# Editing a nanobody against a STAS domain-containing protein

The target is a STAS domain-containing protein from Cerasicoccus.

Target sequence: MKLNIDSIELSNGRITCFLNGVLDTNTSLQFDEYIHTRLSPKVKAVALDLKDLNYISSAGLRSFAKLRREMTSRGGQLVFANLSPQVEKVFDIVKAIPLREVFSSTAEMDAYLKNVQEGV

Starting nanobody, numbered sequentially along the chain: QVQLQESGGGLVQPGGSLRLSCAASGSTFSIDEMGWYRQAPGKQRELVAAILIDGTTEYADSVKGRFTISRDNAKNTVYLQMNSLKPEDTAVYYCTAFDFTDADEYWGQGTQVTVSS

Predicted structure:
Amino acid sequence: MKLNIDSIELSNGRITCFLNGVLDTNTSLQFDEYIHTRLSPKVKAVALDLKDLNYISSAGLRSFAKLRREMTSRGGQLVFANLSPQVEKVFDIVKAIPLREVFSSTAEMDAYLKNVQEGV
Amino acid sequence: QVQLQESGGGLVQPGGSLRLSCAASGSTFSIDEMGWYRQAPGKQRELVAAILIDGTTEYADSVKGRFTISRDNAKNTVYLQMNSLKPEDTAVYYCTAFDFTDADEYWGQGTQVTVSS
């Protein structure tokens, strides 16, 4: 089981991460370290593109929950796009991630983030 | 504040069985996820099993088919039935509880499980 992560950092304090593979007990530490090495004080939005994320376990959900708390504590946002059916089902079970922060396309996610950041 | 109390650890021969229990107390009514981690000497702490409030389970590959996790939501109690125990299952087993809304994580003190002749 393997996880590959790529990211694009924008000048407006936004990082978009592209997760490919599996987010589980074996890979969640890799994800946590990847994010935290890139989460400077200037970062106000983290966008997770999950198009190629085939599976998430409860360990992965823990990682997302902790990241959401960190972004909330700094007055920022954590958003998700392109959930697979398995990932969507797991999100629904816990009900902890608001549906308005989950988008069906990158364009919708980008539009949401632009509106939120401009209202600051 | 949530507190976790484990019980049921001990010494058992290879092939034997043990049942661990962990009760959560405090002001929390229902906990989103409860589970078990273990740590053997000189090794990293690893997930053994987790169970969500709706009964959905997850197991480490090394214990699938031998261990069964269950929970009683009314009592905020999680159980781990460990069958066909092997020497490599020897570890301190920690009860965990996690609330996804606030990312609150709770850990028990741990209970020793020793599988040895």
């Amino acid at each position: 089981m393997k996880l590959n992560i790529d990211s694009i950092e924008l000048s407006n304090g936004r990082i978009t991460c592209f997760l490919n593979g599996v987010l589980d007990t074996n890979t969640s530490l890799q994800f946590d370290e990847y994010i935290h090495t890139r989460l400077s004080p200037k970062v106000k939005a983290v966008a997770l593109d999950l198009k190629d994320l085939n599976y998430i376990s409860s360990a992965g959900l823990r990682s997302f929950a902790k990241l959401r708390r960190e972004m909330t504590s700094r007055g920022g946002q954590l958003v998700f796009a392109n959930l697979s059916p398995q990932v969507e089902k797991v999100f629904d079970i816990v009900k902890a991630i608001p549906l308005r922060e989950v988008f069906s396309s990158t364009a919708e996610m980008d539009a949401y983030l632009k509106n939120v950041q401009e209202g600051v | 504040q949530v507190q976790l109390q484990e019980s049921g650890g001990g010494l058992v021969q290879p092939g034997g069985s043990l049942r661990l229990s962990c009760a959560a107390s405090g002001s929390t009514f229902s906990i989103d996820e409860m589970g078990w981690y273990r740590q053997a000497p000189g090794k990293q702490r690893e997930l053994v099993a987790a169970i969500l409030i709706d009964g959905t389970t997850e197991y480490a590959d090394s214990v699938k088919g031998r261990f069964t996790i269950s929970r009683d939501n009314a009592k905020n109690t999680v159980y781990l039935q460990m069958n066909s125990l092997k020497p490599e299952d020897t570890a301190v087993y920690y009860c965990t509880a996690f609330d996804f809304t606030d990312a609150d994580e709770y850990w028990g003190q741990g209970t020793q499980v020793t599988v040895s002749s």

Every structure and outcome here is a computed prediction, and nothing rests on measured binding.

## Candidate 1: Asp104Glu

Asp104, in the binder's CDR3 loop, forms a salt bridge with target Arg69. What happens when glutamate carries the same charge one carbon farther out?

Result: The candidate ranks about the same, and the starting design remains the running best. Glu104 still pairs with Arg69, so this salt bridge appears to tolerate either length of acid.

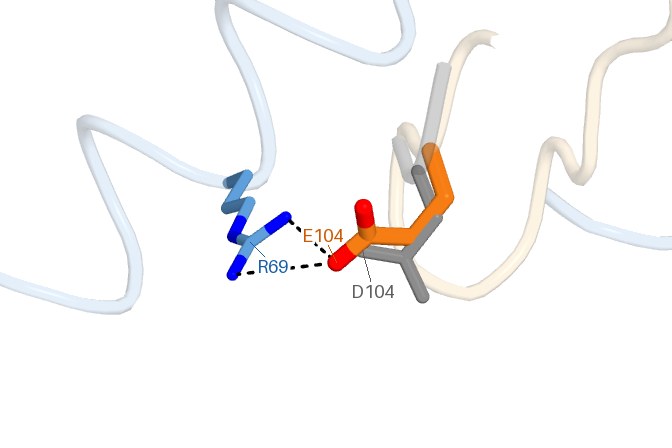
Asp104Glu beside target Arg69, with the old side chain in gray, the new one in orange and the target in blue. The close-ups each come from a single predicted structure, whose polar contacts are dashed; the description keeps to bonds found in a majority of the models.

## Candidate 2: Asp54Asn

In the binder's CDR2, Asp54 rests against target Ile93. Does it matter if asparagine, similar in shape but neutral, takes its place?

Result: Predicted binding is essentially unchanged, and the edit is not kept. Asn54 also lies against Ile93, a contact that presumably needs no charge. Elsewhere, target Arg62 trades its hydrogen bond with binder Thr96 for one with binder Tyr37.

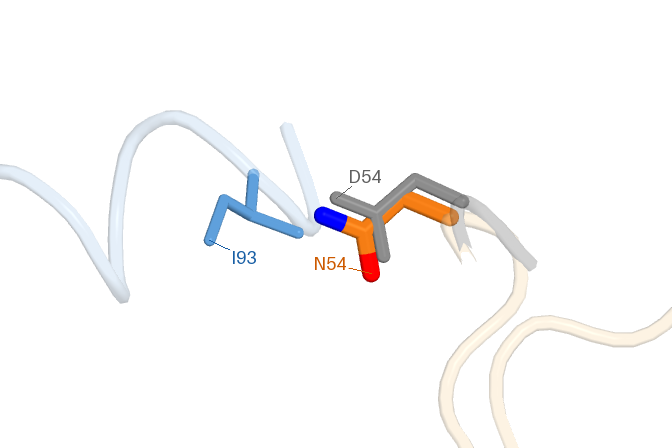
Asp54Asn next to target Ile93.

## Candidate 3: Phe98Lys

The ring of Phe98 in CDR3 lies against target Arg62, Ala65 and Lys66. How does a flexible, positively charged lysine fare there?

Result: This candidate is expected to be a much weaker binder and is dropped. Its placement on the target is too uncertain to read contacts from. A likely cause is that the edit removes a broad packing surface while bringing positive charge close to two positive target residues.

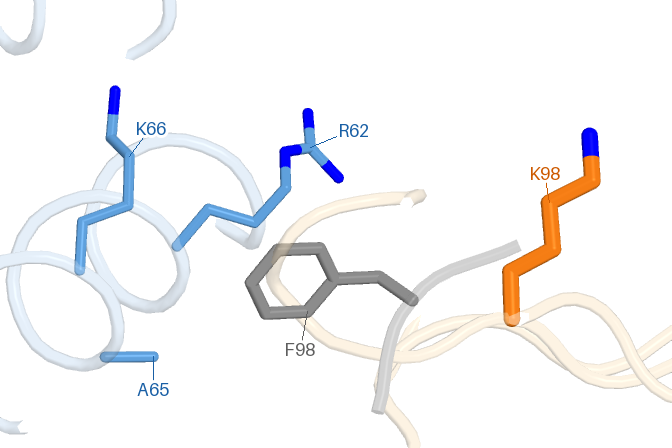
Phe98Lys with target Arg62, Ala65 and Lys66.

## Candidate 4: Thr56Asp

Thr56 in CDR2 only grazes target Ile93. What does a negative charge do at this spot?

Result: The ranking hardly moves, so the running best stands. Asp56 finds no consistent partner, which suggests that the position is peripheral. Nearby, binder Leu52 gains contact with target Ser58, and binder Glu58 with target Thr25, while some hydrogen bonds are lost.

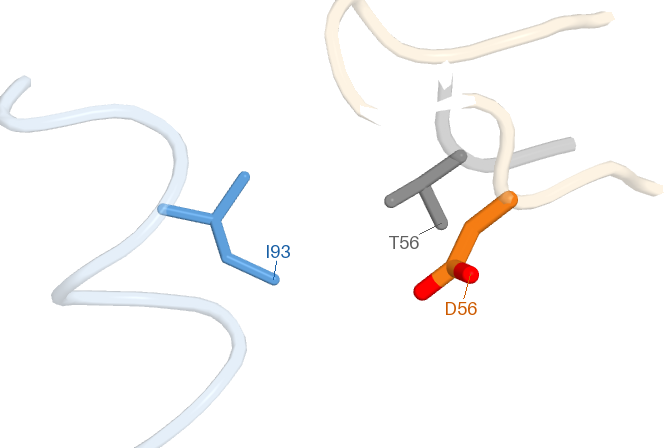
Thr56Asp near target Ile93.

## Candidate 5: Glu33Gly

Glu33 in CDR1 touches and hydrogen-bonds to target Ser58, and forms a salt bridge with target Arg62. What follows when glycine removes the side chain?

Result: The edit is expected to hurt and is set aside. Gly33 has no stable contact with the target, and binder Phe98 loses touch with target Lys66. The missing polar interactions probably explain the decline, though a more flexible loop could contribute.

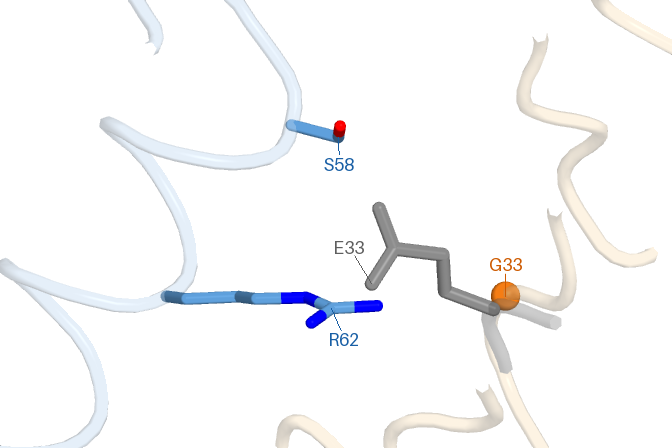
Glu33Gly with target Ser58 and Arg62.

## Candidate 6: Phe100Lys

Phe100 in CDR3 sits among target Leu61, Arg62, Val94 and Ala96. Can the long carbon chain of lysine serve in place of the ring?

Result: The candidate ranks far lower and is discarded. No reliable bound arrangement emerges. The site is largely hydrophobic, so lysine would probably have to shed water from its charged tip with only an arginine to meet it.

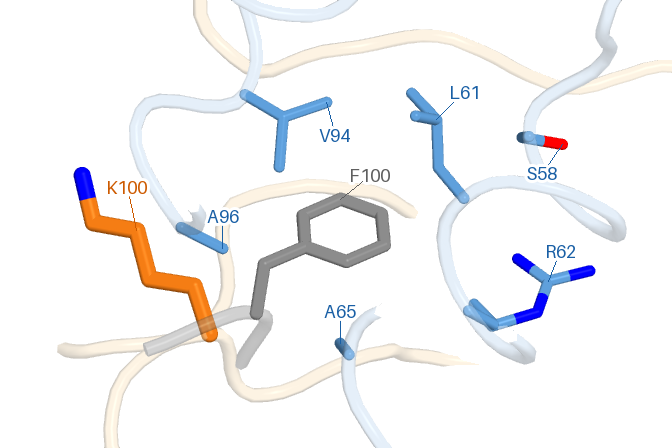
Phe100Lys among target Leu61, Arg62, Val94 and Ala96.

## Candidate 7: Phe100Arg

Arginine ends in a flat group that can stack somewhat like a ring. Does that suit the place binder Phe100 holds against target Leu61, Arg62, Val94 and Ala96?

Result: Binding is predicted to be much weaker, and Phe100 stays. The modelled complex is again uncertain. A flat shape apparently cannot offset a positive charge among nonpolar side chains and beside Arg62.

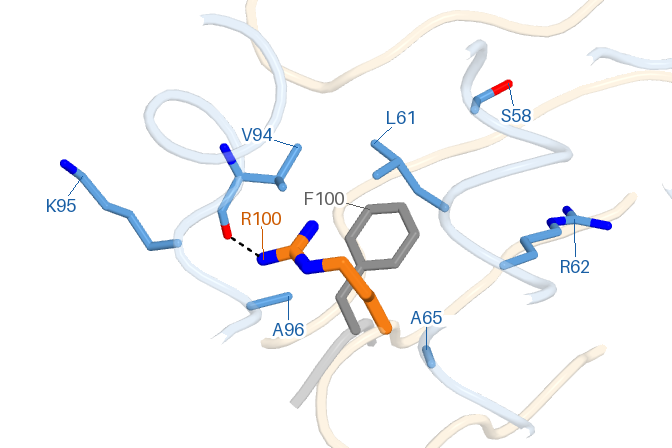
Phe100Arg among target Leu61, Arg62, Val94 and Ala96.

## Candidate 8: Thr56Asn

Binder Thr56 makes only glancing contact with target Ile93. Would the neutral amide of asparagine make a difference?

Result: The candidate comes out roughly level with the running best and is not adopted. Asn56 holds no lasting contact, and interactions elsewhere reshuffle to no net effect. As with aspartate, little seems to depend on this side chain.

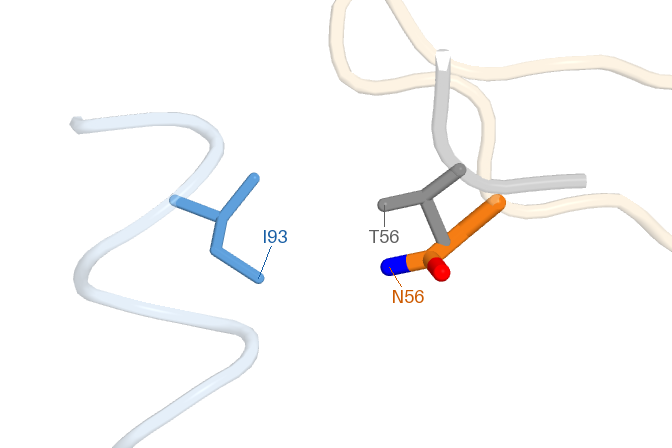
Thr56Asn near target Ile93.

## Candidate 9: Phe98Trp

Binder Phe98 covers target Arg62, Ala65 and Lys66. What does the larger aromatic surface of tryptophan bring?

Result: It ranks lower, so phenylalanine is retained. Trp98 touches Arg62 and Lys66 but not Ala65, and binder Glu105 loses its salt bridges to target Arg62 and Lys66. The bigger ring may fit this stretch of helix less well and disturb its neighbours.

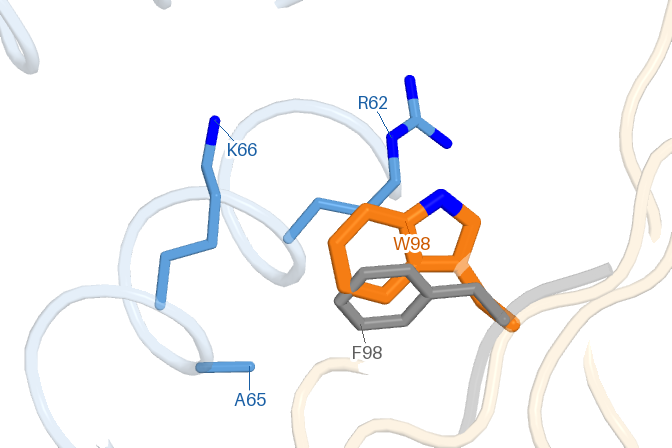
Phe98Trp against target Arg62, Ala65 and Lys66.

## Candidate 10: Leu52Met

Leu52 in CDR2 leans on target Val94. How does methionine, also hydrophobic but longer and unbranched, compare?

Result: The candidate is predicted to bind more tightly and becomes the running best, so Leu52Met is carried forward. Met52 keeps the Val94 contact and also reaches target Ser58, although binder Glu58 loses a hydrogen bond to target Ser57. The flexible chain may follow the surface more closely than leucine can.

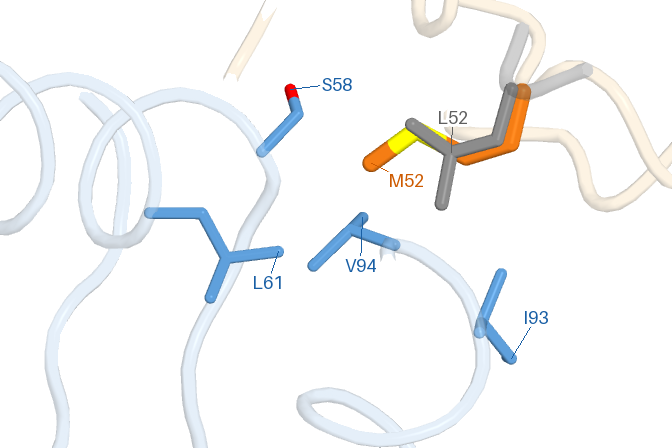
Leu52Met with target Ser58, Leu61, Ile93 and Val94.

## Candidate 11: Asp104Val

In the new running best, binder Asp104 still pairs with target Arg69. What if a small, nonpolar valine replaces it?

Result: The ranking falls a long way, and the edit is rejected. Val104 only brushes Arg69 and cannot form a salt bridge. Since glutamate is tolerated here, the negative charge seems to count for more than the exact length.

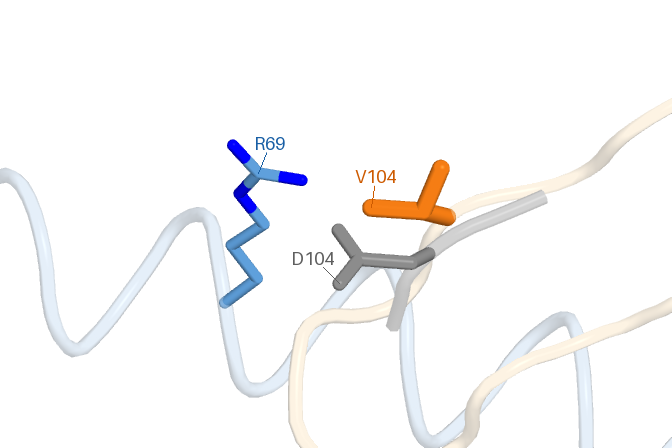
Asp104Val beside target Arg69.

## Candidate 12: Glu33Tyr

Binder Glu33 has a hydrogen bond to target Ser58 and a salt bridge to target Arg62. Is the ring and hydroxyl of tyrosine a fair exchange?

Result: The edit is expected to hurt badly and is not kept. Tyr33 lies against both residues and hydrogen-bonds to Arg62, but that arginine loses its salt bridges to both position 33 and binder Glu105. Added packing appears to be a poor substitute for charge pairing here.

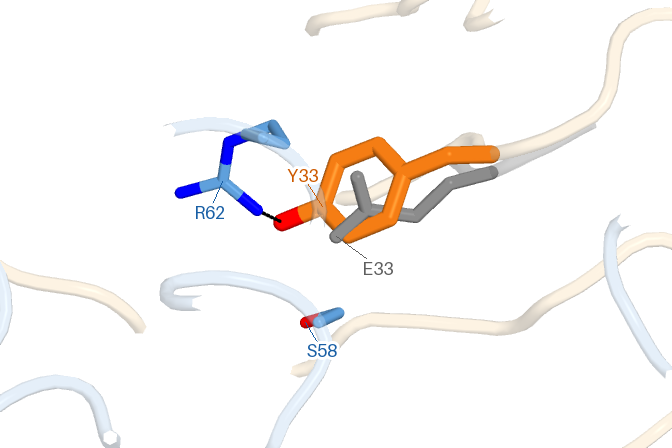
Glu33Tyr with target Ser58 and Arg62.

## Candidate 13: Glu33Asp

Aspartate offers the charge of binder Glu33 on a shorter chain. How does it manage the same partners, target Ser58 and Arg62?

Result: A weaker binder is expected, so Glu33 remains. Asp33 keeps the salt bridge to Arg62, but target Ser58 loses hydrogen bonds from this position and from binder Glu58. Glutamate's reach probably lets it serve both partners at once.

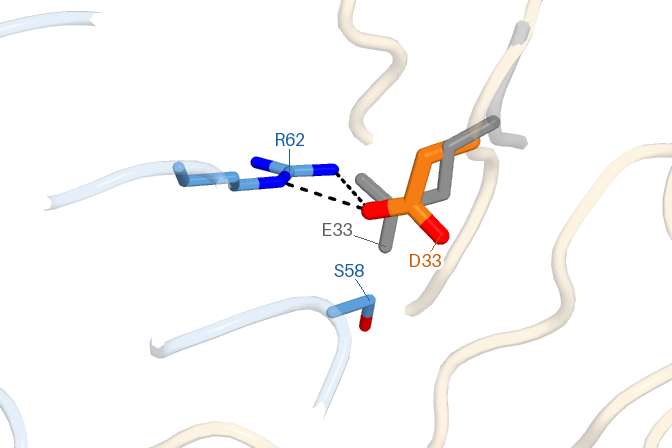
Glu33Asp with target Ser58 and Arg62.

## Candidate 14: Phe98Trp

With Met52 in the binder, Phe98 still rests on target Arg62, Ala65 and Lys66. How does tryptophan do in this setting?

Result: It ranks far lower than the running best and is dropped. Trp98 touches the same residues, but binder Thr96 loses its hydrogen bond to target Arg62, binder Ala103 parts from target Lys66, and the hydrogen bonds of binder Glu58 shift. Crowding is again plausible, though these changes do not clearly explain so large a fall.

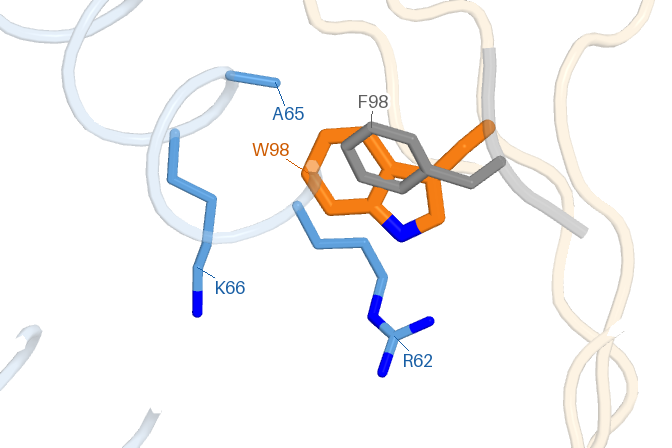
Phe98Trp with target Arg62, Ala65 and Lys66.

## Candidate 15: Ala97Thr

Ala97 in CDR3 scarcely reaches target Arg62. Does the extra bulk and hydroxyl of threonine alter anything?

Result: There is no appreciable change in rank, and alanine stays. Thr97 has no persistent target contact. Binder Glu58 gains interactions with target Thr25 and Ser57, while others disappear, including that of binder Met52 with target Val94. The gains and losses may cancel.

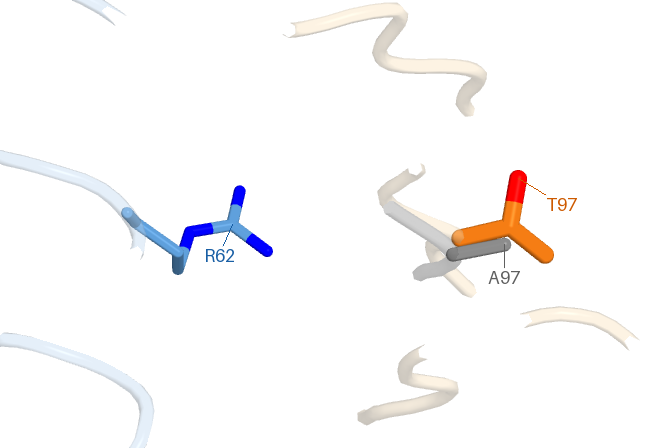
Ala97Thr near target Arg62.

## Candidate 16: Ala103Phe

Ala103 in CDR3 touches target Ala65, Lys66 and Arg69, and its backbone hydrogen-bonds to that arginine. What happens when its methyl group gains a phenyl ring?

Result: The candidate is predicted to bind far more weakly and is set aside. It cannot be placed on the target with confidence. Alanine probably lets the loop sit close to the helix, in a space too tight for a ring.

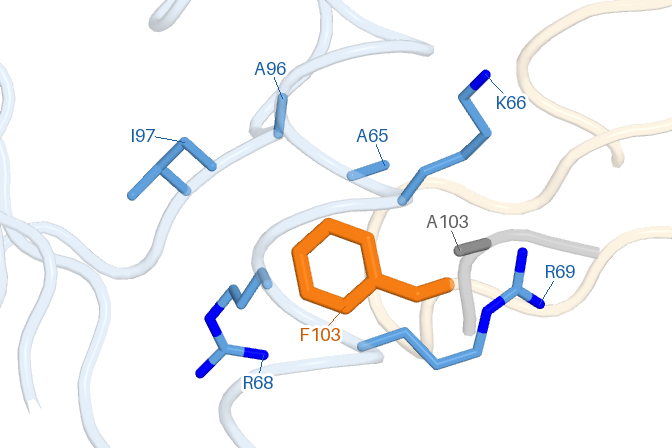
Ala103Phe with target Ala65, Lys66, Arg68 and Arg69.

## Candidate 17: Phe100Arg

Binder Phe100 continues to contact target Leu61, Arg62, Val94 and Ala96. Does arginine behave differently here now that the binder carries Met52?

Result: Once again it ranks much lower, leaving the running best unchanged. There is no trustworthy model of the complex, but the repeated outcome supports the idea that this patch disfavors positive charge.

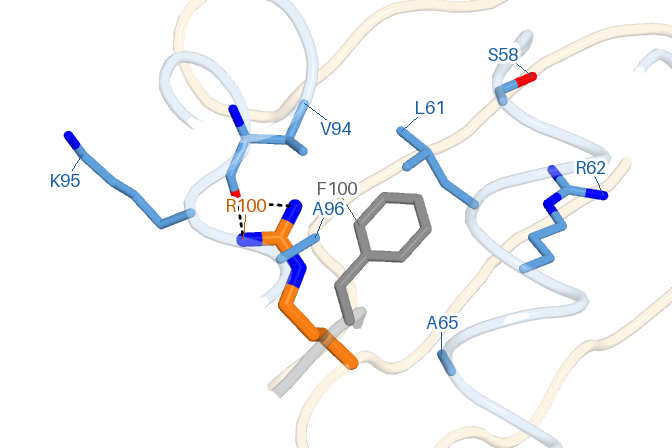
Phe100Arg with target Leu61, Arg62, Val94 and Ala96.

## Candidate 18: Phe100Tyr

Tyrosine keeps the ring that binder Phe100 sets against target Leu61, Arg62, Val94 and Ala96, and adds a hydroxyl. How does the site respond?

Result: The edit is expected to help, and it joins Leu52Met in the running best. Tyr100 contacts target Leu61, Arg62 and Val94, with Ala65 replacing Ala96. Binder Thr96 gains packing against Arg62, while binder Glu33 and Met52 lose their contacts with target Ser58. No hydrogen bond from the hydroxyl to the target appears, so the gain may come from a better seated ring.

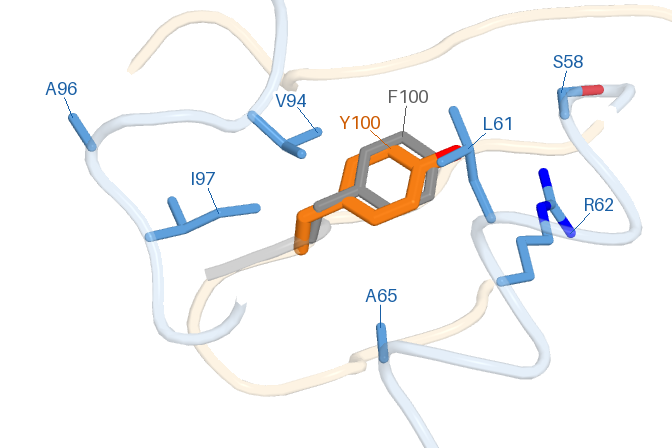
Phe100Tyr among target Leu61, Arg62, Ala65, Val94 and Ala96.

## Candidate 19: Phe98Leu

Binder Phe98 still spans target Arg62, Ala65 and Lys66. Can leucine, hydrophobic but smaller and without a ring, fill that role?

Result: A far weaker binder is expected, and the edit is discarded. The bound arrangement is too uncertain to describe. Taken with lysine and tryptophan, this suggests that the site favors a flat ring of phenylalanine's size.

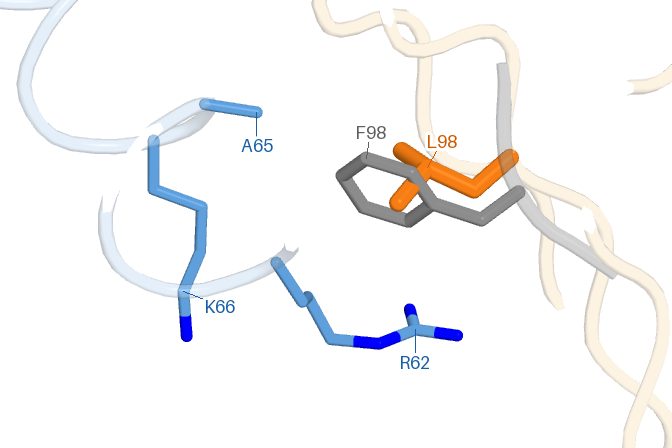
Phe98Leu with target Arg62, Ala65 and Lys66.

## The overall best design

The best design carries Leu52Met and Phe100Tyr. It ranks far higher than the start, and its interface is predicted with confidence.

Final sequence: QVQLQESGGGLVQPGGSLRLSCAASGSTFSIDEMGWYRQAPGKQRELVAAIMIDGTTEYADSVKGRFTISRDNAKNTVYLQMNSLKPEDTAVYYCTAFDYTDADEYWGQGTQVTVSS

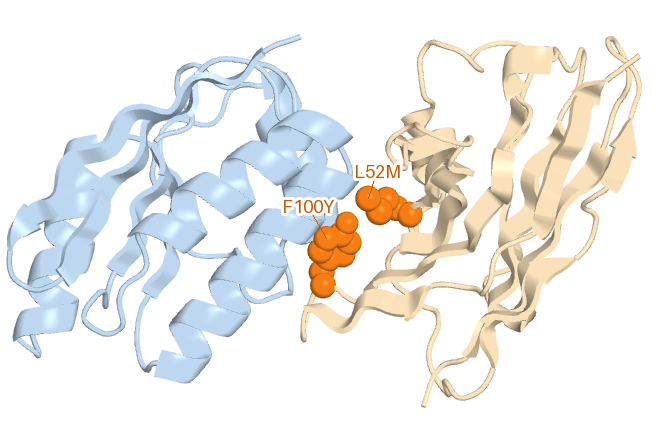
The final complex, with the target in pale blue, the binder in pale orange and the Leu52Met and Phe100Tyr side chains as orange spheres.

## What this target wants from a binder

The predictions favor acids facing the target's positively charged helix. Binder Glu33 pairs with target Arg62, binder Glu105 with target Arg62 and Lys66, and binder Asp104 with target Arg69. Position 104 accepts either acid. Position 33 prefers glutamate, although its hydrogen bond to target Ser58 is absent from the final model, so that bond may not be the whole reason.

They also favor closely fitted packing from CDR3: phenylalanine at 98, a small alanine at 103, and a neutral aromatic at 100, where tyrosine does best against target Leu61, Arg62, Ala65 and Val94. The backbones of binder Asp102 and Ala103 add hydrogen bonds to target Arg69.

In CDR2, methionine is preferred to leucine at 52, and in the final model it lies against target Ile93. Binder Glu58, never edited, hydrogen-bonds to target Tyr55 and Ser58. Binder positions 54, 56 and 97 tolerate the modest edits tried.

The predictions argue against positive charge at binder positions 98 and 100, tryptophan or leucine at 98, a bulky ring at 103, a shortened acid at 33, and loss of the negative charge at 33 or 104.